Side-chain swaps in a nanobody against Ycf4

The target was Ycf4, a photosystem I assembly protein from Chattonellaceae; the sequence used may be just one domain of it. The site was a face of beta strands and neighboring loops, with hydrophobic patches among polar side chains. All structures and binding outcomes here were computed, and none came from an assay.

Target: MNKSIFILKLKTEPIQNFYKNQITLVQFNAIFPYFKNFFLFENLSIVAWGNLGDDIIKYYRKGDYVIVEGVLNTIKNNQSIVDVKSEITSLQLTILKIYPLFTI

Starting nanobody: EVQLVESGGGLVQPGGSLRLSCAASGYLSDYARIGWYRQAPGKGREFVAAIYGGIIIDYADSVKGRFTISRDNSKNTVYLQMNSLRAEDTAVYYCAARSFSNPRTDYWGQGTQVTVSS

In silico complex, binder last:
């Protein structure tokens, strides 16, 4: 189990789509603010499903700072793929919880 | 501005294969959704396959198991591998995308003709 907690800044507006014409899928890209590592040069793909996604589309905007809890996924290297570096750029976080970072 | 350019269409016999390409402007990470729709003469546009966020993939039931959508991020290109083609797959195939920068606008390519006939 890889459960992770991050502070993120929304880089894009949340977008709603419907997976299989039924299931709410909300997506946005985010960055790690003030974080020195490889990930500062890439968009972190964020997905949220169902009612959590509905809340995100309603209450969050590009530029918001948030605390998220979720599960990191990569494009999995199957046994036939040896170039792991090209796949690392496709990180995705499926979020389970989101909170605004206080700005007061 | 988003530009999508399809290629790879043509005439093929039933049971044959084709691979369609969609070259996208910018980066594939700019798109929340990118994929393929088709339109047969006298009919509306029909969903075929899409990739959401570069990872989540969906197919129409009519093509599942025969068509495969994929991507090459280095070329900013999305592919549709079409196998076991049937006469009812004859249509103009469109690449379509929804960008994070314009979340209410779908962008469409010009289309590429696929004809399946004996």
């Amino acid at each position: 189990m890889n459960k992770s907690i991050f502070i993120l800044k929304l880089k894009t507006e949340p977008i709603q789509n419907f997976y299989k014409n039924q299931i709410t899928l909300v997506q946005f890209n985010a960055i790690f603010p003030y974080f020195k590592n490889f990930f500062l040069f890439e968009n972190l793909s964020i997905v949220a499903w169902g009612n959590l996604g509905d809340d995100i589309i309603k209450y969050y905007r590009k530029g918001d700072y948030v605390i998220v809890e979720g599960v990191l996924n990569t494009i999995k290297n199957n046994q036939s793929i040896v170039d792991v570096k090209s796949e690392i750029t496709s990180l995705q976080l499926t979020i389970l919880k989101i909170y605004p970072l206080f700005t007061i | 501005e988003v530009q999508l350019v399809e290629s790879g269409g043509g005439l093929v016999q039933p049971g044959g294969s084709l691979r369609l390409s969609c070259a996208a402007s910018g980066y594939l990470s700019d798109y929340a959704r990118i994929g393929w729709y088709r339109q047969a003469p006298g009919k509306g546009r029909e969903f075929v396959a899409a990739i959401y966020g570069g990872i989540i993939i969906d197919y129409a039931d009519s093509v599942k198991g025969r068509f495969t959508i994929s991507r090459d991020n280095s070329k900013n290109t999305v592919y549709l591998q079409m196998n076991s083609l049937r006469a009812e797959d004859t249509a103009v195939y469109y690449c379509a995308a929804r960008s994070f920068s314009n979340p209410r606008t779908d962008y469409w390519g010009q289309g590429t003709q696929v004809t399946v006939s004996s």

Numbering runs sequentially along each chain, without any antibody scheme. In the starting model, the nanobody's CDR1 hydrogen bonded to target Asn17, Gln27 and Asn29. CDR2 covered target Tyr19, Leu25 and Trp49 and reached Lys20, while CDR3 lay around target Ile15. Each variant was built on the current lead, the best design up to then, and compared with it.

The first variant made two CDR2 swaps, G54A and I55G. According to the structural model, they increased binding. Ile55 had rested against target Ile75 and Gln92, whereas glycine only grazed Ile75. Position 54, previously without a steady contact, now made a backbone hydrogen bond to target Gln27, as did binder Gly53. Binder Tyr52 reached target Gln27 and binder Ile56 reached target Val47, though binder Arg33 lost its bond to target Asn17. Removing a branched side chain may have let the loop settle closer. This became the current lead.

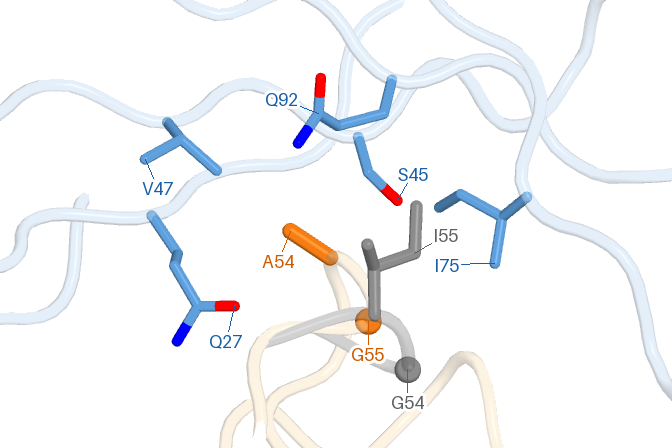
G54A and I55G near target Gln27, Ile75 and Gln92, with old side chains gray, new ones orange and target residues blue. These views use one predicted model apiece and draw its polar contacts as dashes; the discussion ignores those that don't recur across predictions.

Next came R33F in CDR1 with I56L in CDR2. Predicted binding deteriorated sharply, and the model could not place the nanobody reliably. Arg33 had only brushed target Asn17, while Ile56 had nestled among target Tyr19, Leu25, Val47 and Trp49. Leucine branches differently and may have fitted that patch poorly, but losing the arginine could equally have been responsible.

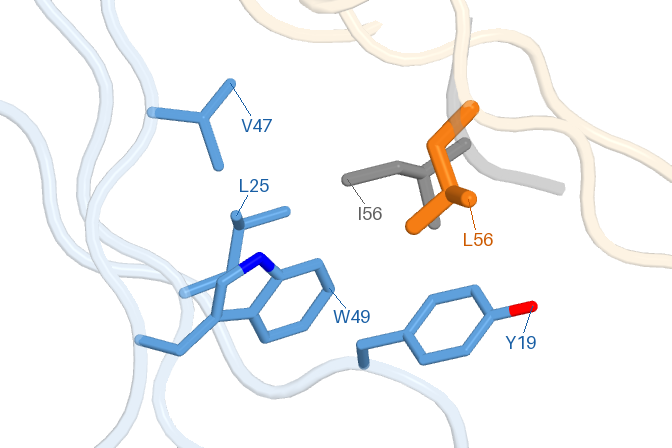
I56L beside target Tyr19, Leu25, Val47 and Trp49.

Modelled binding by the variant with Y59K in CDR2 and D106Y in CDR3 surpassed that of the current lead. Neither position touched the target steadily before or after. Binder Arg98 gained a hydrogen bond to target Asn17, perhaps through a small shift in CDR3, but the contacts offered no clear explanation. Both swaps were kept.

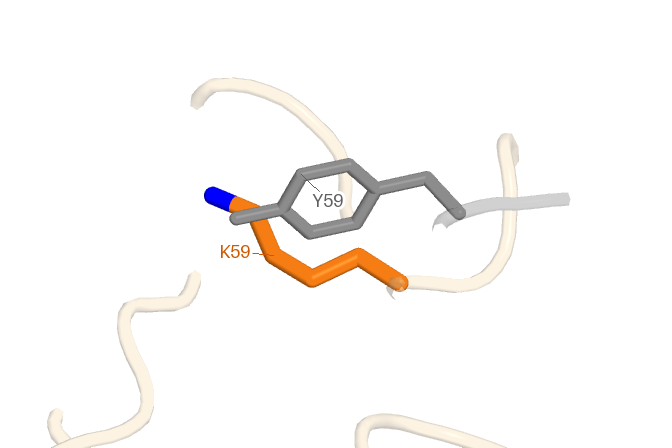
Y59K, with no target residue close enough to be drawn.

What the CDR2 pair I56Y and D58Y did to predicted binding was reduce it drastically. No dependable pose emerged. Asp58 had lain against target Tyr19 and Lys20, with a hydrogen bond to the Lys20 backbone and a salt bridge to its side chain. Tyrosine removed that negative charge, and a second large ring at 56 may have crowded the neighboring hydrophobic patch.

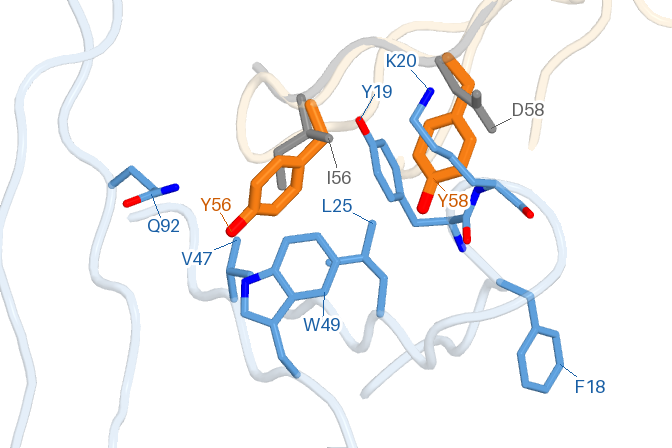
I56Y and D58Y near target Tyr19, Lys20, Val47 and Trp49.

With Y52I in CDR2 plus R98Q and T105R in CDR3, the nanobody was predicted to hold the target more firmly. Tyr52 had lain over target Asn17, Leu25 and Gln27; the smaller isoleucine met Tyr19 and Gln27. Gln98 kept the hydrogen bond to target Asn17, giving up arginine's contacts with Ile15 and the Gln16 backbone. Position 105 still had no steady partner.

The surroundings shifted too. Binder Arg33 bonded to the backbone of target Phe18, and the Ala54 backbone bonded to target Ser45 and Gln92. Binder residues 53 and 54 lost their bonds to target Gln27, and binder Ile56 left target Leu25. Less bulk at 52 may have let CDR2 reseat, although no swap was isolated. All three went into the new lead.

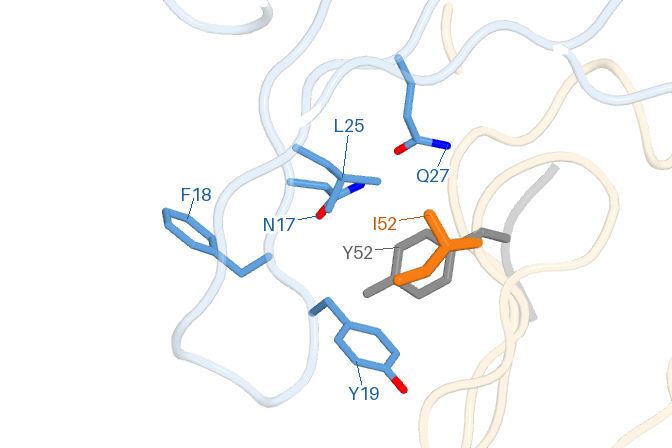
Y52I among target Asn17, Tyr19, Leu25 and Gln27.

Another variant paired S29N in CDR1 with D58S in CDR2. Honestly, it looked like a step backward in the predictions. The new asparagine kept Ser29's backbone bond to target Asn29 but lost its bond to target Asn43. Ser58 still touched target Tyr19 but, being shorter and neutral than aspartate's charged side chain, no longer engaged Lys20. A new backbone bond between framework Asn73 and target Asn77 apparently did not compensate, and the lead stayed.

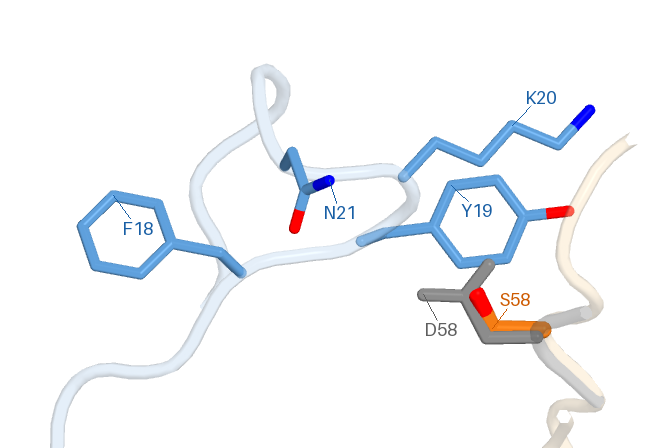
D58S beside target Tyr19, Lys20 and Asn21.

Then came R33G, I57V and F100R, one in each CDR. According to the model, they decreased binding greatly, leaving no trustworthy pose. Phe100 had spread across target Thr12, Ile15, Gln27, Phe28 and Asn29, where a flexible, charged arginine would be a poor stand-in for a flat ring. Glycine also removed the side chain bonding to target Phe18. Ile57 had only skimmed target Tyr19.

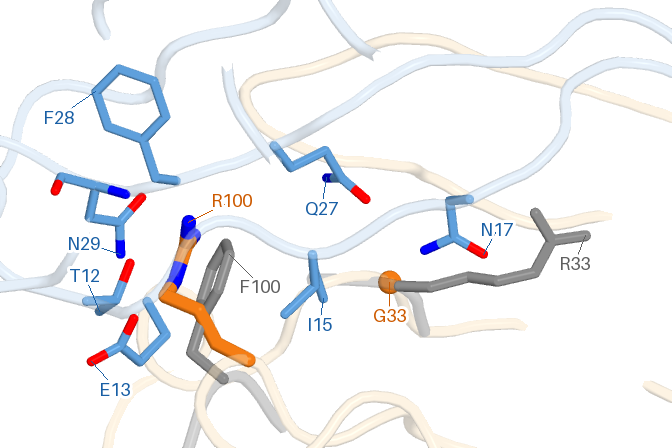
F100R and R33G near target Ile15, Asn17, Gln27 and Phe28.

After I56V and I57T in CDR2 and F100Y in CDR3, computed binding fell steeply. Valine, one carbon shorter than isoleucine, kept target Tyr19 but lost Val47, Trp49 and Gln92. Thr57 remained marginal, and Tyr100 kept phenylalanine's partners. The underfilled patch at 56 was the most visible suspect, though the other swaps could have contributed. Binder Asp58 regained its salt bridge to target Lys20 without rescuing the variant.

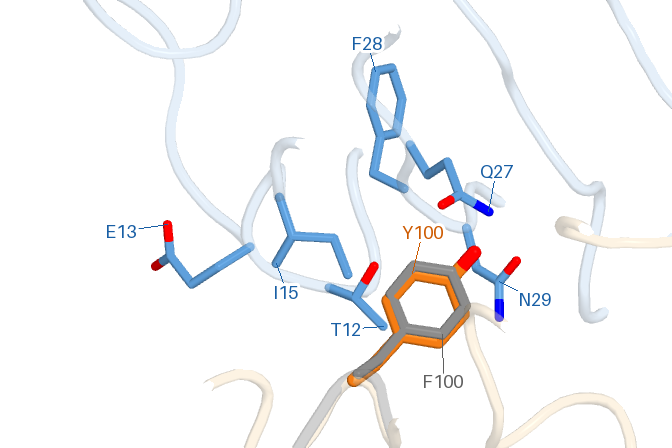
F100Y against target Thr12, Ile15, Gln27, Phe28 and Asn29.

Predicted binding by the CDR2 variant G53S with I57T trailed far behind that of the current lead. Gly53 had hovered near target Gln27, Ser45 and Gln92, and serine added a hydrogen bond to Ser45. However, binder Ala54 lost its own bond to that residue, and binder Ile56 lost target Gln92, while binder Ile52 picked up target Leu25. A side chain at 53 may have nudged the loop aside. Thr57 again only grazed target Tyr19, but could not be cleared of blame.

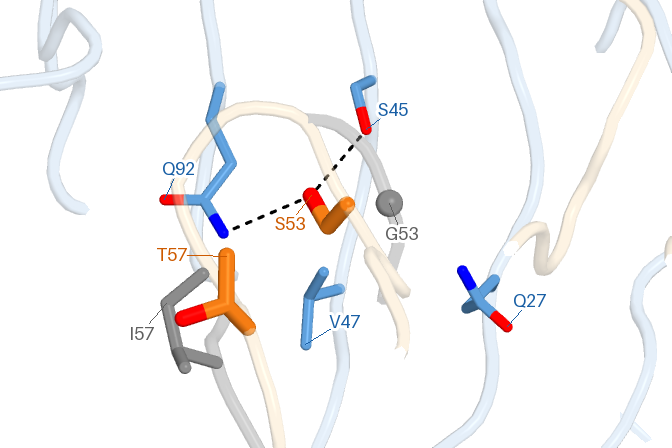
G53S and I57T, with target Gln27, Ser45, Val47 and Gln92.

Across the three CDRs, what S29G, I52H and Q98R did to modelled binding was cut it severely. The nanobody found no convincing position. Glycine removed the hydroxyl of Ser29, and histidine put a polar ring where Ile52 had met target Tyr19 and Gln27. Arginine at 98 had bonded to target Asn17 in an earlier lead, making it a less obvious culprit.

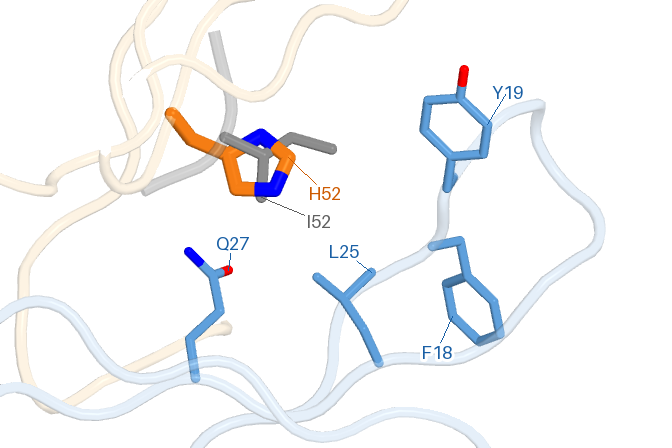
I52H near target Phe18, Tyr19, Leu25 and Gln27.

With R33Y in CDR1 and K59R in CDR2, the nanobody was expected to hold the target much less firmly. It docked in a different pose, with Tyr33 against target Leu101 and Phe102 and the bond to the Phe18 backbone gone. Lys59 had brushed target Lys20, while Arg59 had no steady contact. Arginine's long reach and hydrogen bond donors at 33 may have helped set the earlier orientation.

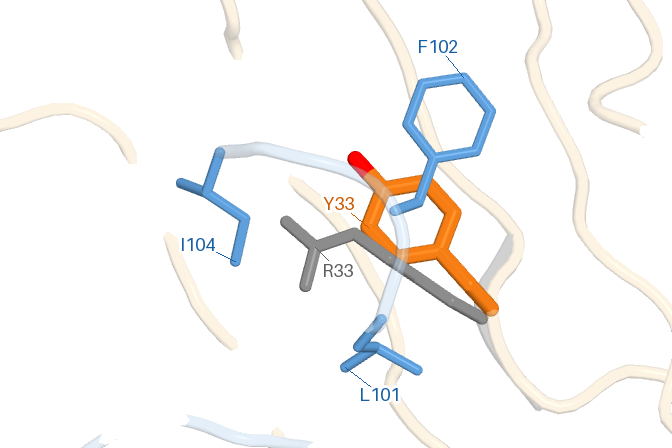
R33Y beside target Leu101, Phe102 and Ile104.

The CDR3 mutant with F100H and P103A honestly looked like a big step backward in the model. Histidine kept most of Phe100's partners but lost target Gln27, and Ala103 touched target Ile15 as proline had. Binder Ile52 traded target Gln27 for Leu25, binder Ala54 stopped resting against target Gln92, and binder Asp58 and Lys59 gained polar contacts with target Lys20. A smaller, more polar ring and the loss of proline's stiffness were both plausible costs.

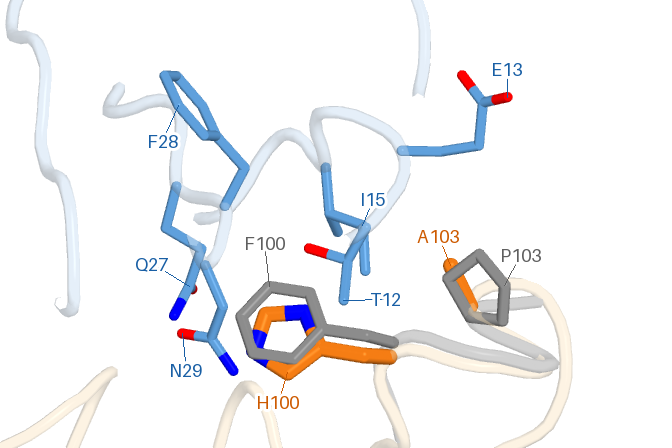
F100H and P103A near target Thr12, Ile15, Gln27 and Phe28.

According to the structural model, S29T in CDR1 with G55P in CDR2 decreased binding markedly. Threonine kept serine's bonds and added a backbone bond to target Asn43. Proline pressed against target Ile75 and Gln92, which glycine had only skimmed. Yet binder Ala54 lost its bond to target Ser45, and both it and Ile56 lost their packing against target Gln92. Proline's restricted backbone may have distorted the loop, so its extra contact came at its neighbors' expense.

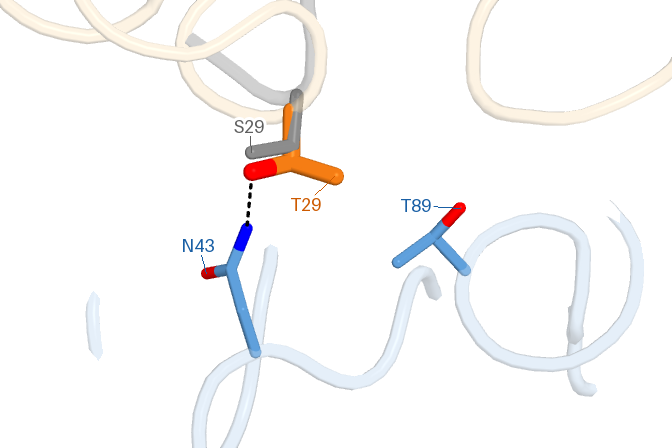
S29T beside target Asn43 and Thr89.

Following the CDR1 swaps S29Y and R33Y, predicted binding deteriorated badly, with no reliable pose. Bulky rings replaced the small serine that bonded to target Asn29 and Asn43 and the arginine that reached the backbone of target Phe18. Either could have disrupted this polar edge.

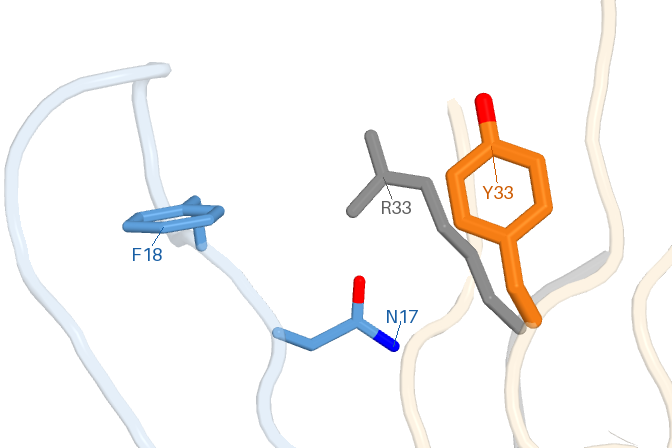
R33Y near target Asn17 and Phe18.

Computed binding by the variant with A32H in CDR1 and F100T in CDR3 lagged far behind the current lead's. No credible pose was found. Ala32 had tucked against target Ile15, with its backbone bonded to target Gln27, probably leaving little room for histidine. Threonine was likely too small to cover Phe100's patch.

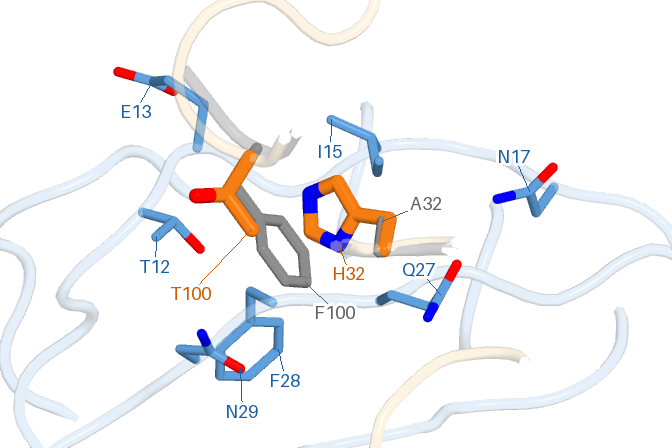
F100T and A32H near target Ile15, Gln27, Phe28 and Asn29.

What A54K and D58S in CDR2, with F100Y in CDR3, did to predicted binding was reduce it heavily. The pose again could not be pinned down. Lysine put a long, charged chain where Ala54 had sat close to target Ser45 and Gln92. D58S had earlier lost contact with target Lys20, and F100Y had kept its contacts, but neither was ever tested alone.

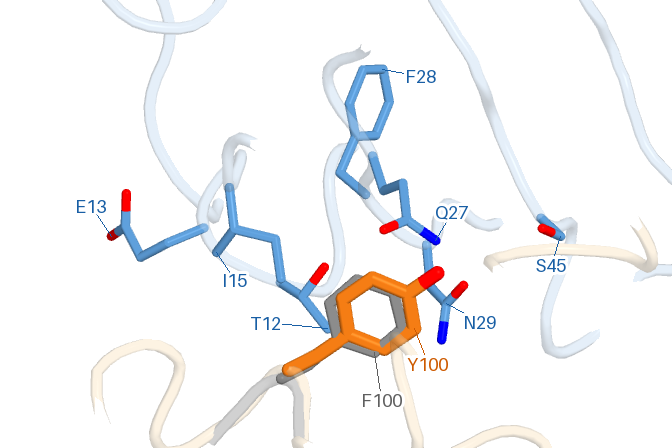
F100Y near target Thr12, Ile15, Gln27 and Phe28.

The best design overall carried Y52I, G54A, I55G, Y59K, R98Q, T105R and D106Y. It was predicted to bind far better than the starting nanobody, with moderate confidence in the interface.

Final nanobody: EVQLVESGGGLVQPGGSLRLSCAASGYLSDYARIGWYRQAPGKGREFVAAIIGAGIIDKADSVKGRFTISRDNSKNTVYLQMNSLRAEDTAVYYCAAQSFSNPRRYYWGQGTQVTVSS

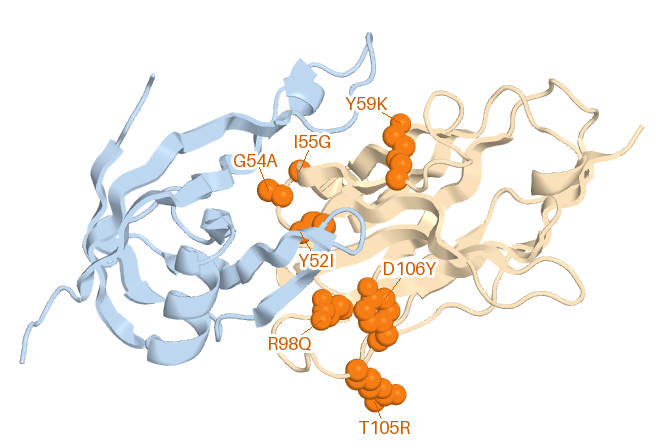
The final complex, with the target pale blue, the nanobody pale orange and side chains that differ from the start as orange spheres.

Because the swaps came in groups, the preferences at single positions remain inferences. The predictions favored hydrophobic side chains of the right size: binder Ile56 against target Tyr19, Val47 and Trp49, Ile52 against target Tyr19 and Gln27, and Phe100 around target Ile15 and Phe28, with binder Ala32 and Pro103 also meeting Ile15. They favored a compact Gly53, Ala54, Gly55 stretch in CDR2, whose backbone could approach target Ser45 and Gln92.

Around that core, the models favored polar partners: binder Ser29 for target Asn29 and Asn43, Arg33 for the target's Phe18 backbone, Asp58 for target Lys20 and Gln98 for target Asn17. Framework Asn73 also bonded to target Asn77 and Ser90. They argued against aromatics at binder position 33, added bulk or proline at 53 to 55, reshaping Ile56, and replacing Asp58 or Phe100. A new hydrogen bond or salt bridge was not enough when the surrounding fit was lost.